# Substitutions in a nanobody directed at ECA2367

The target was the YcgL domain-containing protein ECA2367.

Target sequence: MFCVIYRSVKRDQTYLYVEKKDDFSRVPEELMKSFGAPQLAMVLPLNGRKKLANADIEKVKLALQEQGFYLQVPPPVESLLTTPV

Starting nanobody, numbered sequentially along the chain: EVQLVESGGGLVQPGGSLRLSCAASGSISGISQKAWYRQAPGKGRELVAGILSDGVTFYADSVKGRFTISRDNAKNTLYLQMNSLRPEDTAVYYCAFQTTRYLTLDTYDYWGQGTLVTVSS

The predicted pose of the binder on its target:
């Protein structure tokens, strides 16, 4: 199983994971509009058991199997103002 | 700690409507997205609808145009309005809130226990 990771140009620290390069057919249309033009960041085989810097690899595998994508989003700005240091 | 409790499920005839609610209690911070999932007997869990923290909504193709996700932040409640229900919508429906930690960007998912929706003639 492969993971293709795209970065959003419209949303900071927002990444979209799919199974196949350039295949966004299983991603909801509204998410793709919000995400903007995807910028390829990485292609990674998941069976290599490599740790992803920003995501639980098992959670990503499950999402790709169940829904065909995984969306990684940062916390909202207001929560940063309420979080200690 | 966030606790999620779903309600509004039940038995309904095809073409009918239901409104699901997901009441969240406890300390709510860092929620990056909220969603409804469903799991039919013997099948995997699937995404139904989601809403990002800035209000952007998205839907699975199978429910687009029939279901509407919404929220009331003052009441800490997530909703799913389900119209034009079909037998294939029969499933246990779960709400889920995802939190993302600032520095590590680690995520944690909170899940409700589920509410059963049965669409049958």
């Amino acid at each position: 199983m492969f993971c293709v990771i795209y970065r959003s140009v419209k949303r900071d620290q927002t990444y979209l994971y799919v199974e196949k390069k350039d295949d966004f057919s299983r991603v909801p249309e509204e998410l793709m509009k919000s995400f903007g033009a995807p910028q390829l960041a990485m292609v990674l085989p998941l069976n290599g058991r490599k740790k992803l810097a920003n995501a639980d690899i098992e959670k990503v595998k499950l999402a790709l199997q169940e829904q065909g994508f995984y969306l990684q989003v940062p916390p909202p700005v207001e929560s940063l103002l309420t979080t200690p240091v | 700690e966030v606790q999620l409790v779903e309600s509004g499920g039940g038995l309904v005839q095809p073409g009918g409507s239901l409104r699901l609610s997901c009441a969240a209690s406890g300390s709510i911070s860092g929620i990056s997205q909220k969603a409804w999932y469903r799991q039919a007997p013997g099948k995997g869990r699937e995404l139904v609808a989601g809403i990002l923290s800035d209000g952007v909504t998205f839907y699975a193709d199978s429910v687009k145009g029939r279901f509407t996700i919404s929220r009331d932040n003052a009441k800490n409640t997530l909703y799913l309005q389900m119209n034009s229900l079909r037998p294939e919508d029969t499933a246990v429906y779960y709400c889920a809130f995802q939190t993302t930690r600032y520095l590590t960007l680690d995520t944690y998912d909170y899940w409700g226990q589920g509410t059963l929706v049965t669409v049958s003639s």

Each reported effect rests on a computed assessment of a predicted structure, and nothing was measured.

## F58D and R101Y

The predicted effect of F58D with R101Y on binding was strongly negative. In the starting design, F58 in CDR2 lay against target P28 and L31, while R101 in CDR3 only grazed target P75. The variant could not be placed reliably, possibly because aspartate put a charge against nonpolar side chains. The starting design remained the template, the best design so far and the basis for the next variant.

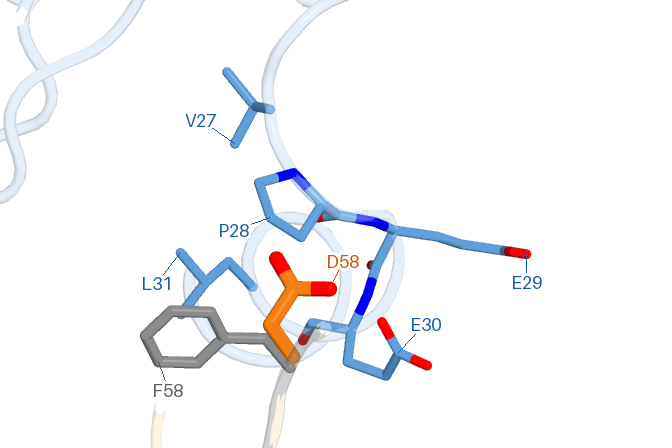
F58D overlaid on the template's pose, with the old side chain gray, the new one orange and target residues V27 to L31 blue. Only one of the repeated predictions is pictured each time, with dashes for its possible hydrogen bonds; the discussion ignores those that don't recur across predictions.

## L52N and F58V

The computed binding call for L52N with F58V was a large loss. In the template, binder L52 touched target L31 and L71, sharing L31 with binder F58. The variant had no dependable binding mode. A polar asparagine and a shorter valine may both have weakened this hydrophobic cluster.

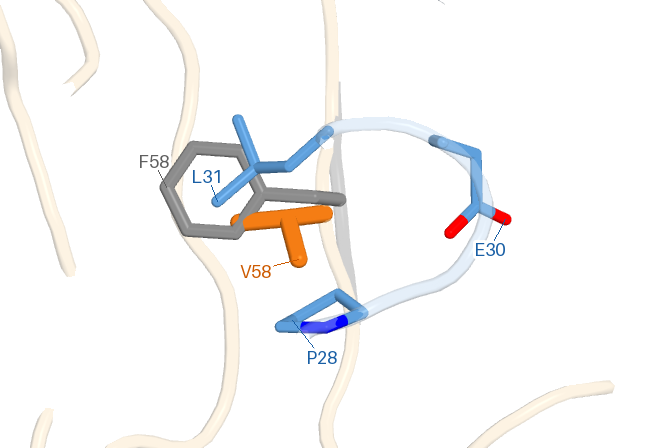
F58V overlaid on the template's pose near target P28, E30 and L31.

## R101M and L105W

Predicted engagement of the target by the R101M and L105W variant was essentially unchanged. Methionine, like arginine, only brushed target P75. Tryptophan kept leucine's contact with target Q13 and also reached P74 and P75, while binder Y37 gained a hydrogen bond to target Q67. The added contacts brought no clear benefit, and the template was kept.

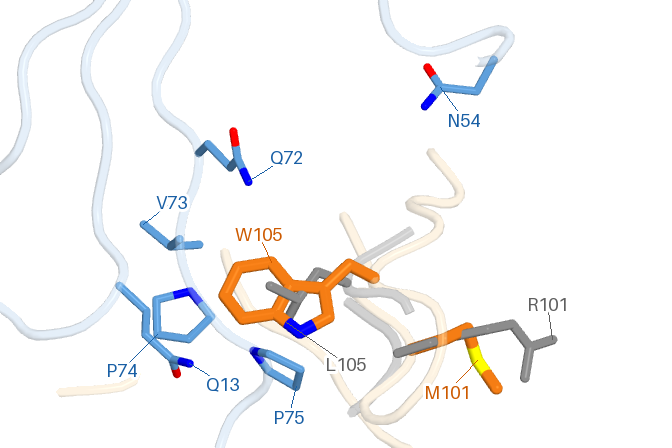
L105W and R101M beside target Q13, N54 and Q72 to P75.

## F58K and D109N

If tested, F58K with D109N would be expected to fall far behind the template. Lysine put a charge where the ring had met target P28 and L31, and asparagine removed the charge that had paired with target K59. No reliable complex emerged, and either substitution could have been responsible.

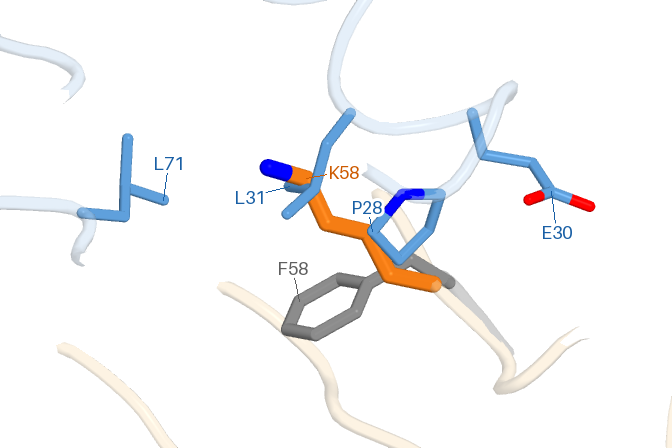
F58K overlaid on the template's pose near target P28, E30, L31 and L71.

## G30R and T57A

With G30R and T57A in the binder, the complex was predicted to be more stable. G30 in CDR1 had lightly touched target P75, P76 and S79, whereas arginine grazed only P76. Binder position 57 stayed at the margin of target E30. These contacts did not explain the gain. Both substitutions entered the template.

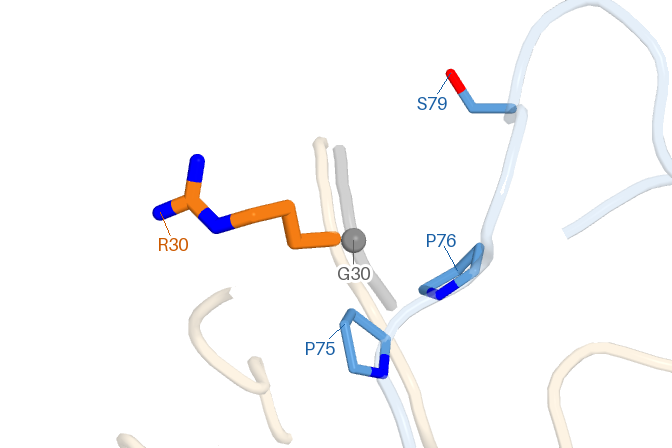
G30R beside target P75, P76 and S79.

## S53L and F58M

Under S53L and F58M, predicted binding was far worse. Binder S53 had only skimmed target P76, and F58 had rested on target P28 and L31. The variant's position on the target was uncertain. Methionine may have been a poor stand-in for a flat ring despite being hydrophobic, or leucine may have crowded the serine's site.

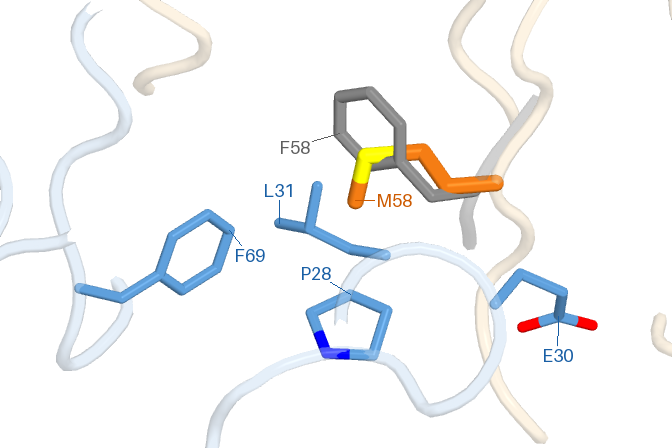
F58M beside target P28, E30, L31 and F69.

## I31P and Y108T

I31P with Y108T had a positive effect on modelled binding. Before and after, binder position 31 made only slight contact with target P76, as did position 108 with target K59. Elsewhere, binder R30 gained a salt bridge to target E78, and framework R45 settled against target E66. The benefit may have been indirect, perhaps through proline restraining CDR1 next to R30. Both substitutions were carried forward.

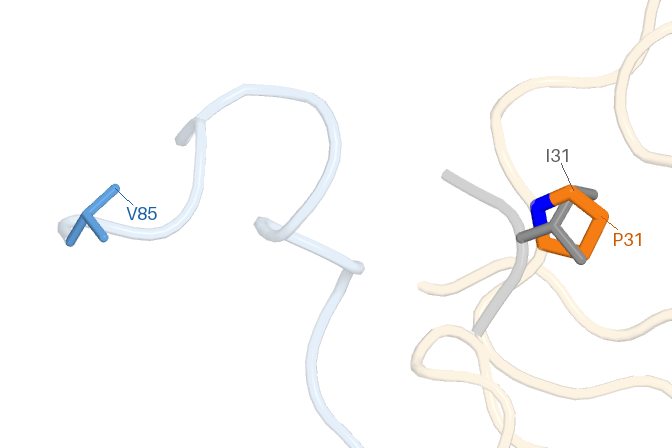
I31P near target V85.

## S53Y and D109N

For S53Y with D109N, the prediction was a large loss of binding. Tyrosine met target V73 and P74 where serine had met P76, and asparagine lost the salt bridge and packing with target K59. The binder shifted, and its Q33 lost contact with target V73 and the L71 backbone. New contacts from binder R101 to target P75 and binder Y102 to target N54 evidently did not compensate.

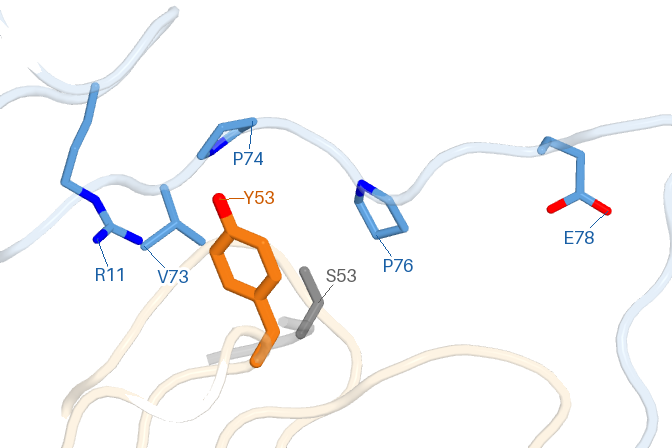
S53Y among target R11, V73, P74, P76 and E78.

## D54E and T100R

Modelled engagement by the D54E and T100R variant waned sharply. Binder D54 had formed a salt bridge with target R11, while T100 had hydrogen-bonded to the target V73 backbone and lain against P74 and P75. The variant gave no trustworthy arrangement. Both replacements were longer, suggesting a problem of fit, even though glutamate preserved the charge.

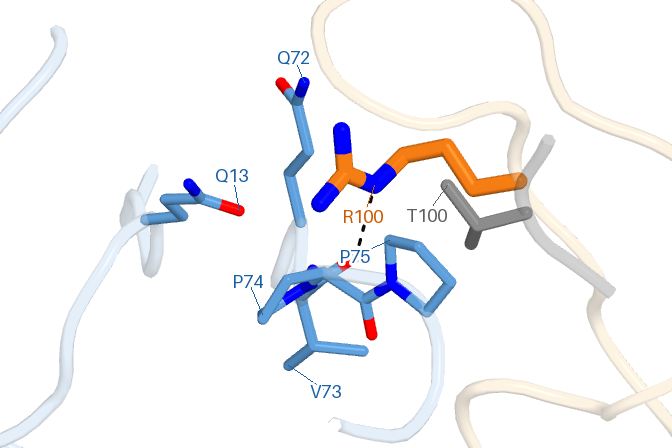
T100R near target Q13 and Q72 to P75.

## F58Y and R101S

In a test, F58Y with R101S would be expected to come out ahead of the template. Tyrosine kept the aromatic contact with target P28 and L31, and serine, like arginine, scarcely reached target P75. Binder R30 gained contact with target V85, and binder Y102 gained packing and a backbone hydrogen bond at target P76, although binder V56 left target S34. The smaller serine may have let CDR3 settle, but neither substitution was isolated. Both joined the template.

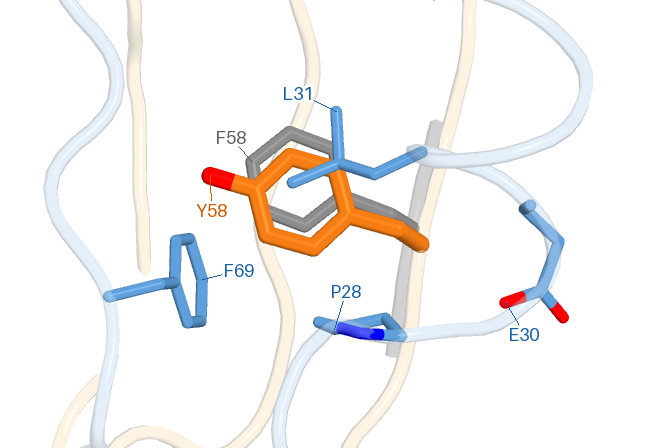
F58Y beside target P28, E30, L31 and F69.

## T99S and L103Y

Once the binder acquired T99S and L103Y, the complex was predicted to be less stable. Neither position contacted the target consistently, before or after. Binder Y102, however, traded packing against target P76 for L80, and binder R30 lost target V85. The substitutions may have acted through the shape of CDR3, and they were not kept.

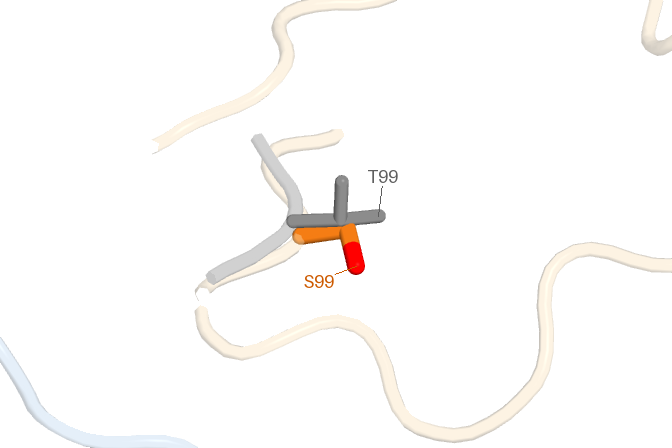
T99S, with no target residue close enough to be drawn.

## Q33L and Y102M

Under Q33L and Y102M, computed binding was worse. Leucine could not supply glutamine's hydrogen bond to the target L71 backbone and kept only slight contact with target V73. Methionine retained target P75 and reached L80, but lost tyrosine's packing and hydrogen bond at P76. Binder L52 also parted from target L71. Removing polar groups that had satisfied the target's backbone plausibly accounted for the decline.

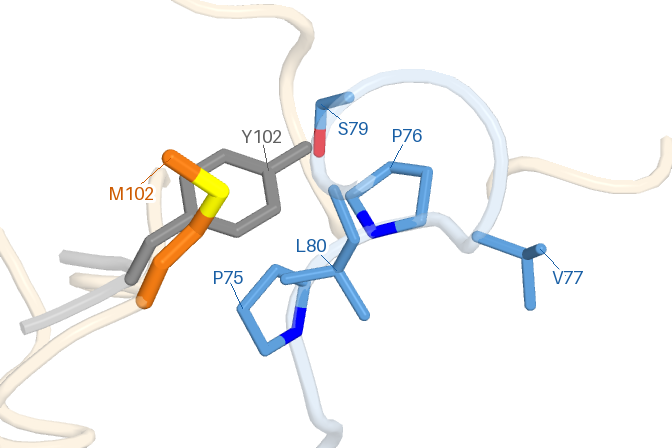
Y102M beside target P75, P76, V77, S79 and L80.

## P31I and T107R

The predicted effect of P31I with T107R on binding was negative. Arginine kept the backbone hydrogen bond to target K59 and reached target Y70, but lost threonine's side-chain bond to K59. Binder position 31 remained peripheral, yet its neighbour R30 stopped packing against target P76 and V85. Either loss may have outweighed the additions, which included binder L52 meeting target L31.

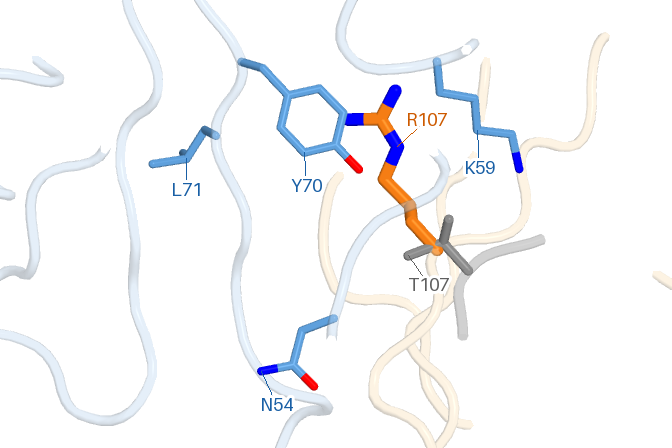
T107R near target N54, K59, Y70 and L71.

## Y102N and L105R

The computed binding call for Y102N with L105R was no appreciable change. Asparagine kept contact with target P75 but not P76. Arginine exchanged leucine's packing against target N54 and P75 for a hydrogen bond to Q13, and binder R30 lost target V85. The new bond may have offset the losses. The template was retained.

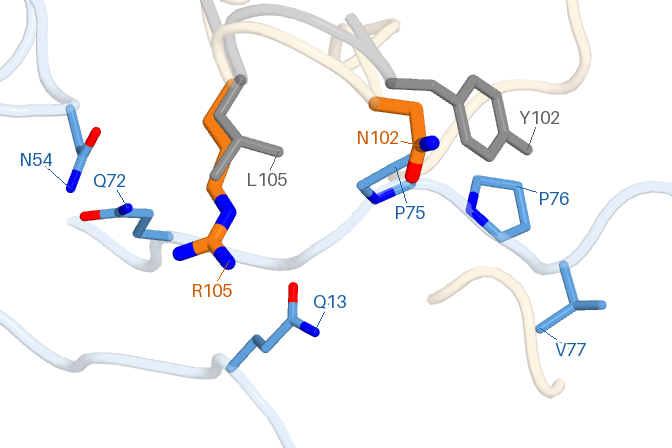
Y102N and L105R beside target Q13, N54, Q72 and P75 to V77.

## S32V and Q98M

Predicted engagement by the S32V and Q98M variant fell steeply. Valine pressed against target V73, which serine had only brushed, while methionine lost glutamine's slight contacts with target Y70 and V73. Binder R30 and S53 lost target V85 and P76, respectively, while binder Y37 and L52 gained target Q67 and L31. This mixed exchange did not explain so large a decline.

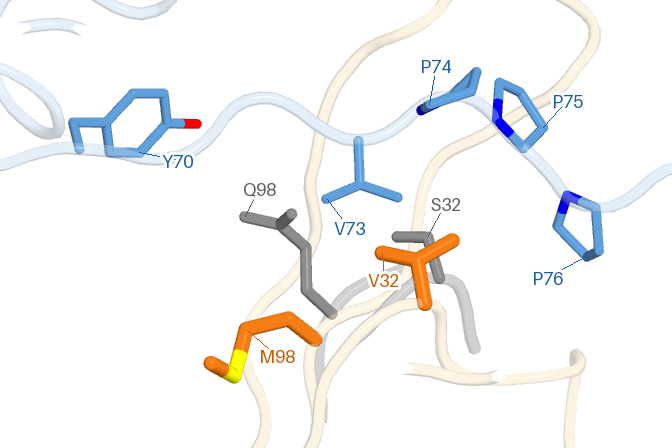
S32V and Q98M near target Y70 and V73 to P76.

## Y58R and Y102L

If tested, Y58R with Y102L would be expected to trail the template by a wide margin. The substitutions removed one ring from target P28 and L31 and another from target P75 and P76, leaving no credible placement. Since binder Y102 had been replaced in other variants without that result, the charged residue at position 58 was the likelier cause.

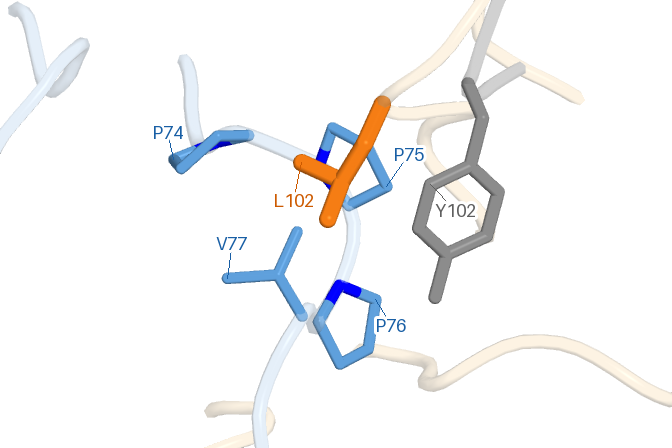
Y102L overlaid on the template's pose near target P74 to V77.

## R30G and Y58F

With R30G and Y58F, the modelled complex was much less stable. Glycine removed the side chain that had paired with target E78 and touched P76 and V85, while phenylalanine removed only a hydroxyl from the ring at target P28 and L31. The variant could not be positioned with confidence. Both residues had supported a defined complex in the starting design, so their effect apparently depended on the other substitutions acquired since.

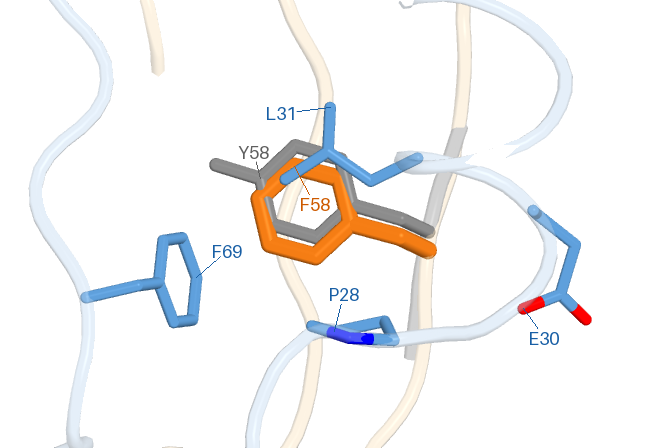
Y58F beside target P28, E30, L31 and F69.

## L52A and S53L

Under L52A and S53L, binding was predicted to be far worse. Binder L52 had leaned on target L71, and S53 on target P76. No well-defined complex remained. Alanine may have left a hydrophobic gap, while leucine may have added bulk where there was little room.

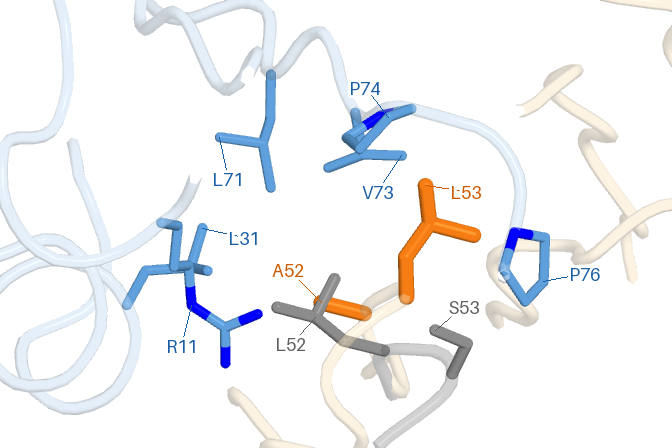
L52A and S53L overlaid on the template's pose near target R11, L31, L71, V73 and P76.

## D54Y and S101Y

D54Y with S101Y had a strongly negative effect on predicted binding. Binder Y54 lay against target R11 and V73 but could not keep aspartate's salt bridge to R11. Binder Y101 covered target P74 to P76, where serine had only grazed P75. The binder shifted: its Y102 reached target Q72, but its Q33 lost target L71 and V73, and its R30 lost target V85. The added aromatic packing apparently did not repay these losses.

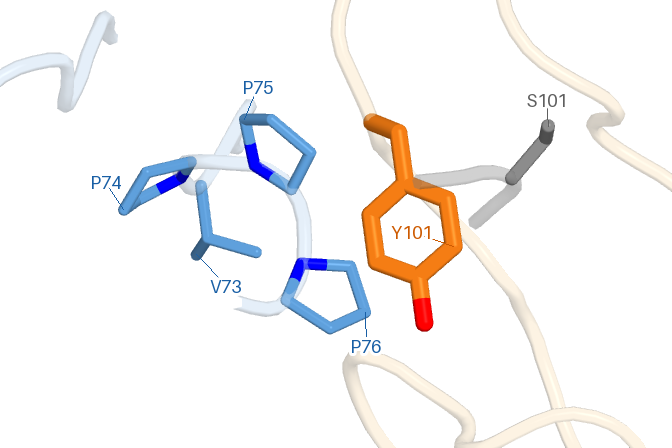
S101Y near target V73 to P76, with the template overlaid on the variant's pose.

## The final design and what the predictions favored

The best design was the template formed by F58Y and R101S, which also carried G30R, I31P, T57A and Y108T. Its predicted binding was far better than that of the starting design, with moderate confidence in the modelled interface.

Final sequence: EVQLVESGGGLVQPGGSLRLSCAASGSISRPSQKAWYRQAPGKGRELVAGILSDGVAYYADSVKGRFTISRDNAKNTLYLQMNSLRPEDTAVYYCAFQTTSYLTLDTTDYWGQGTLVTVSS

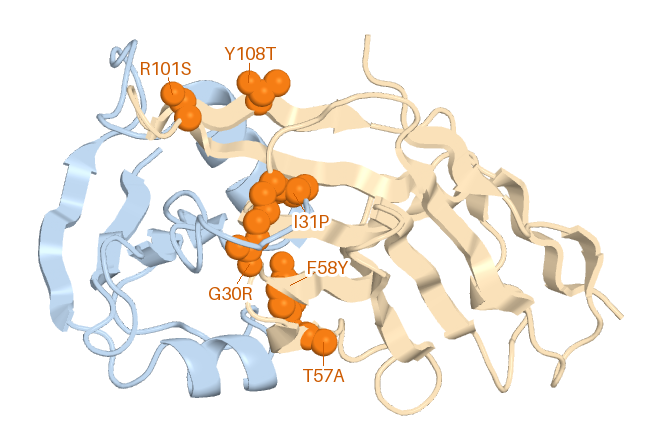
The final complex, with the target pale blue, the binder pale orange and side chains that differ from the start as orange spheres.

Because substitutions came in pairs, preferences at single positions remain inferences. The predictions most consistently favored an aromatic ring at binder position 58 against target P28 and L31. Further nonpolar contact came from binder L52 on target L71, framework L47 on target Q67 and F69, and binder S53, T100 and Y102 along the target's prolines P74 to P76.

Around this packing, the favored design matched charges: binder D54 with target R11, D109 with target K59, R30 with target E78, R45 with target E66, and K64 with target E29 and E30. It also kept hydrogen-bonding side chains at binder Q33, for the target L71 backbone, and T107, for target K59. Proline at binder position 31 may have helped to position R30, while positions 101, 102 and 105 tolerated some variation.

The predictions argued against non-aromatic residues at binder position 58, added bulk at 53 or 100, replacing the leucine at 52 or the aspartates at 54 and 109, and trading established polar contacts for extra packing.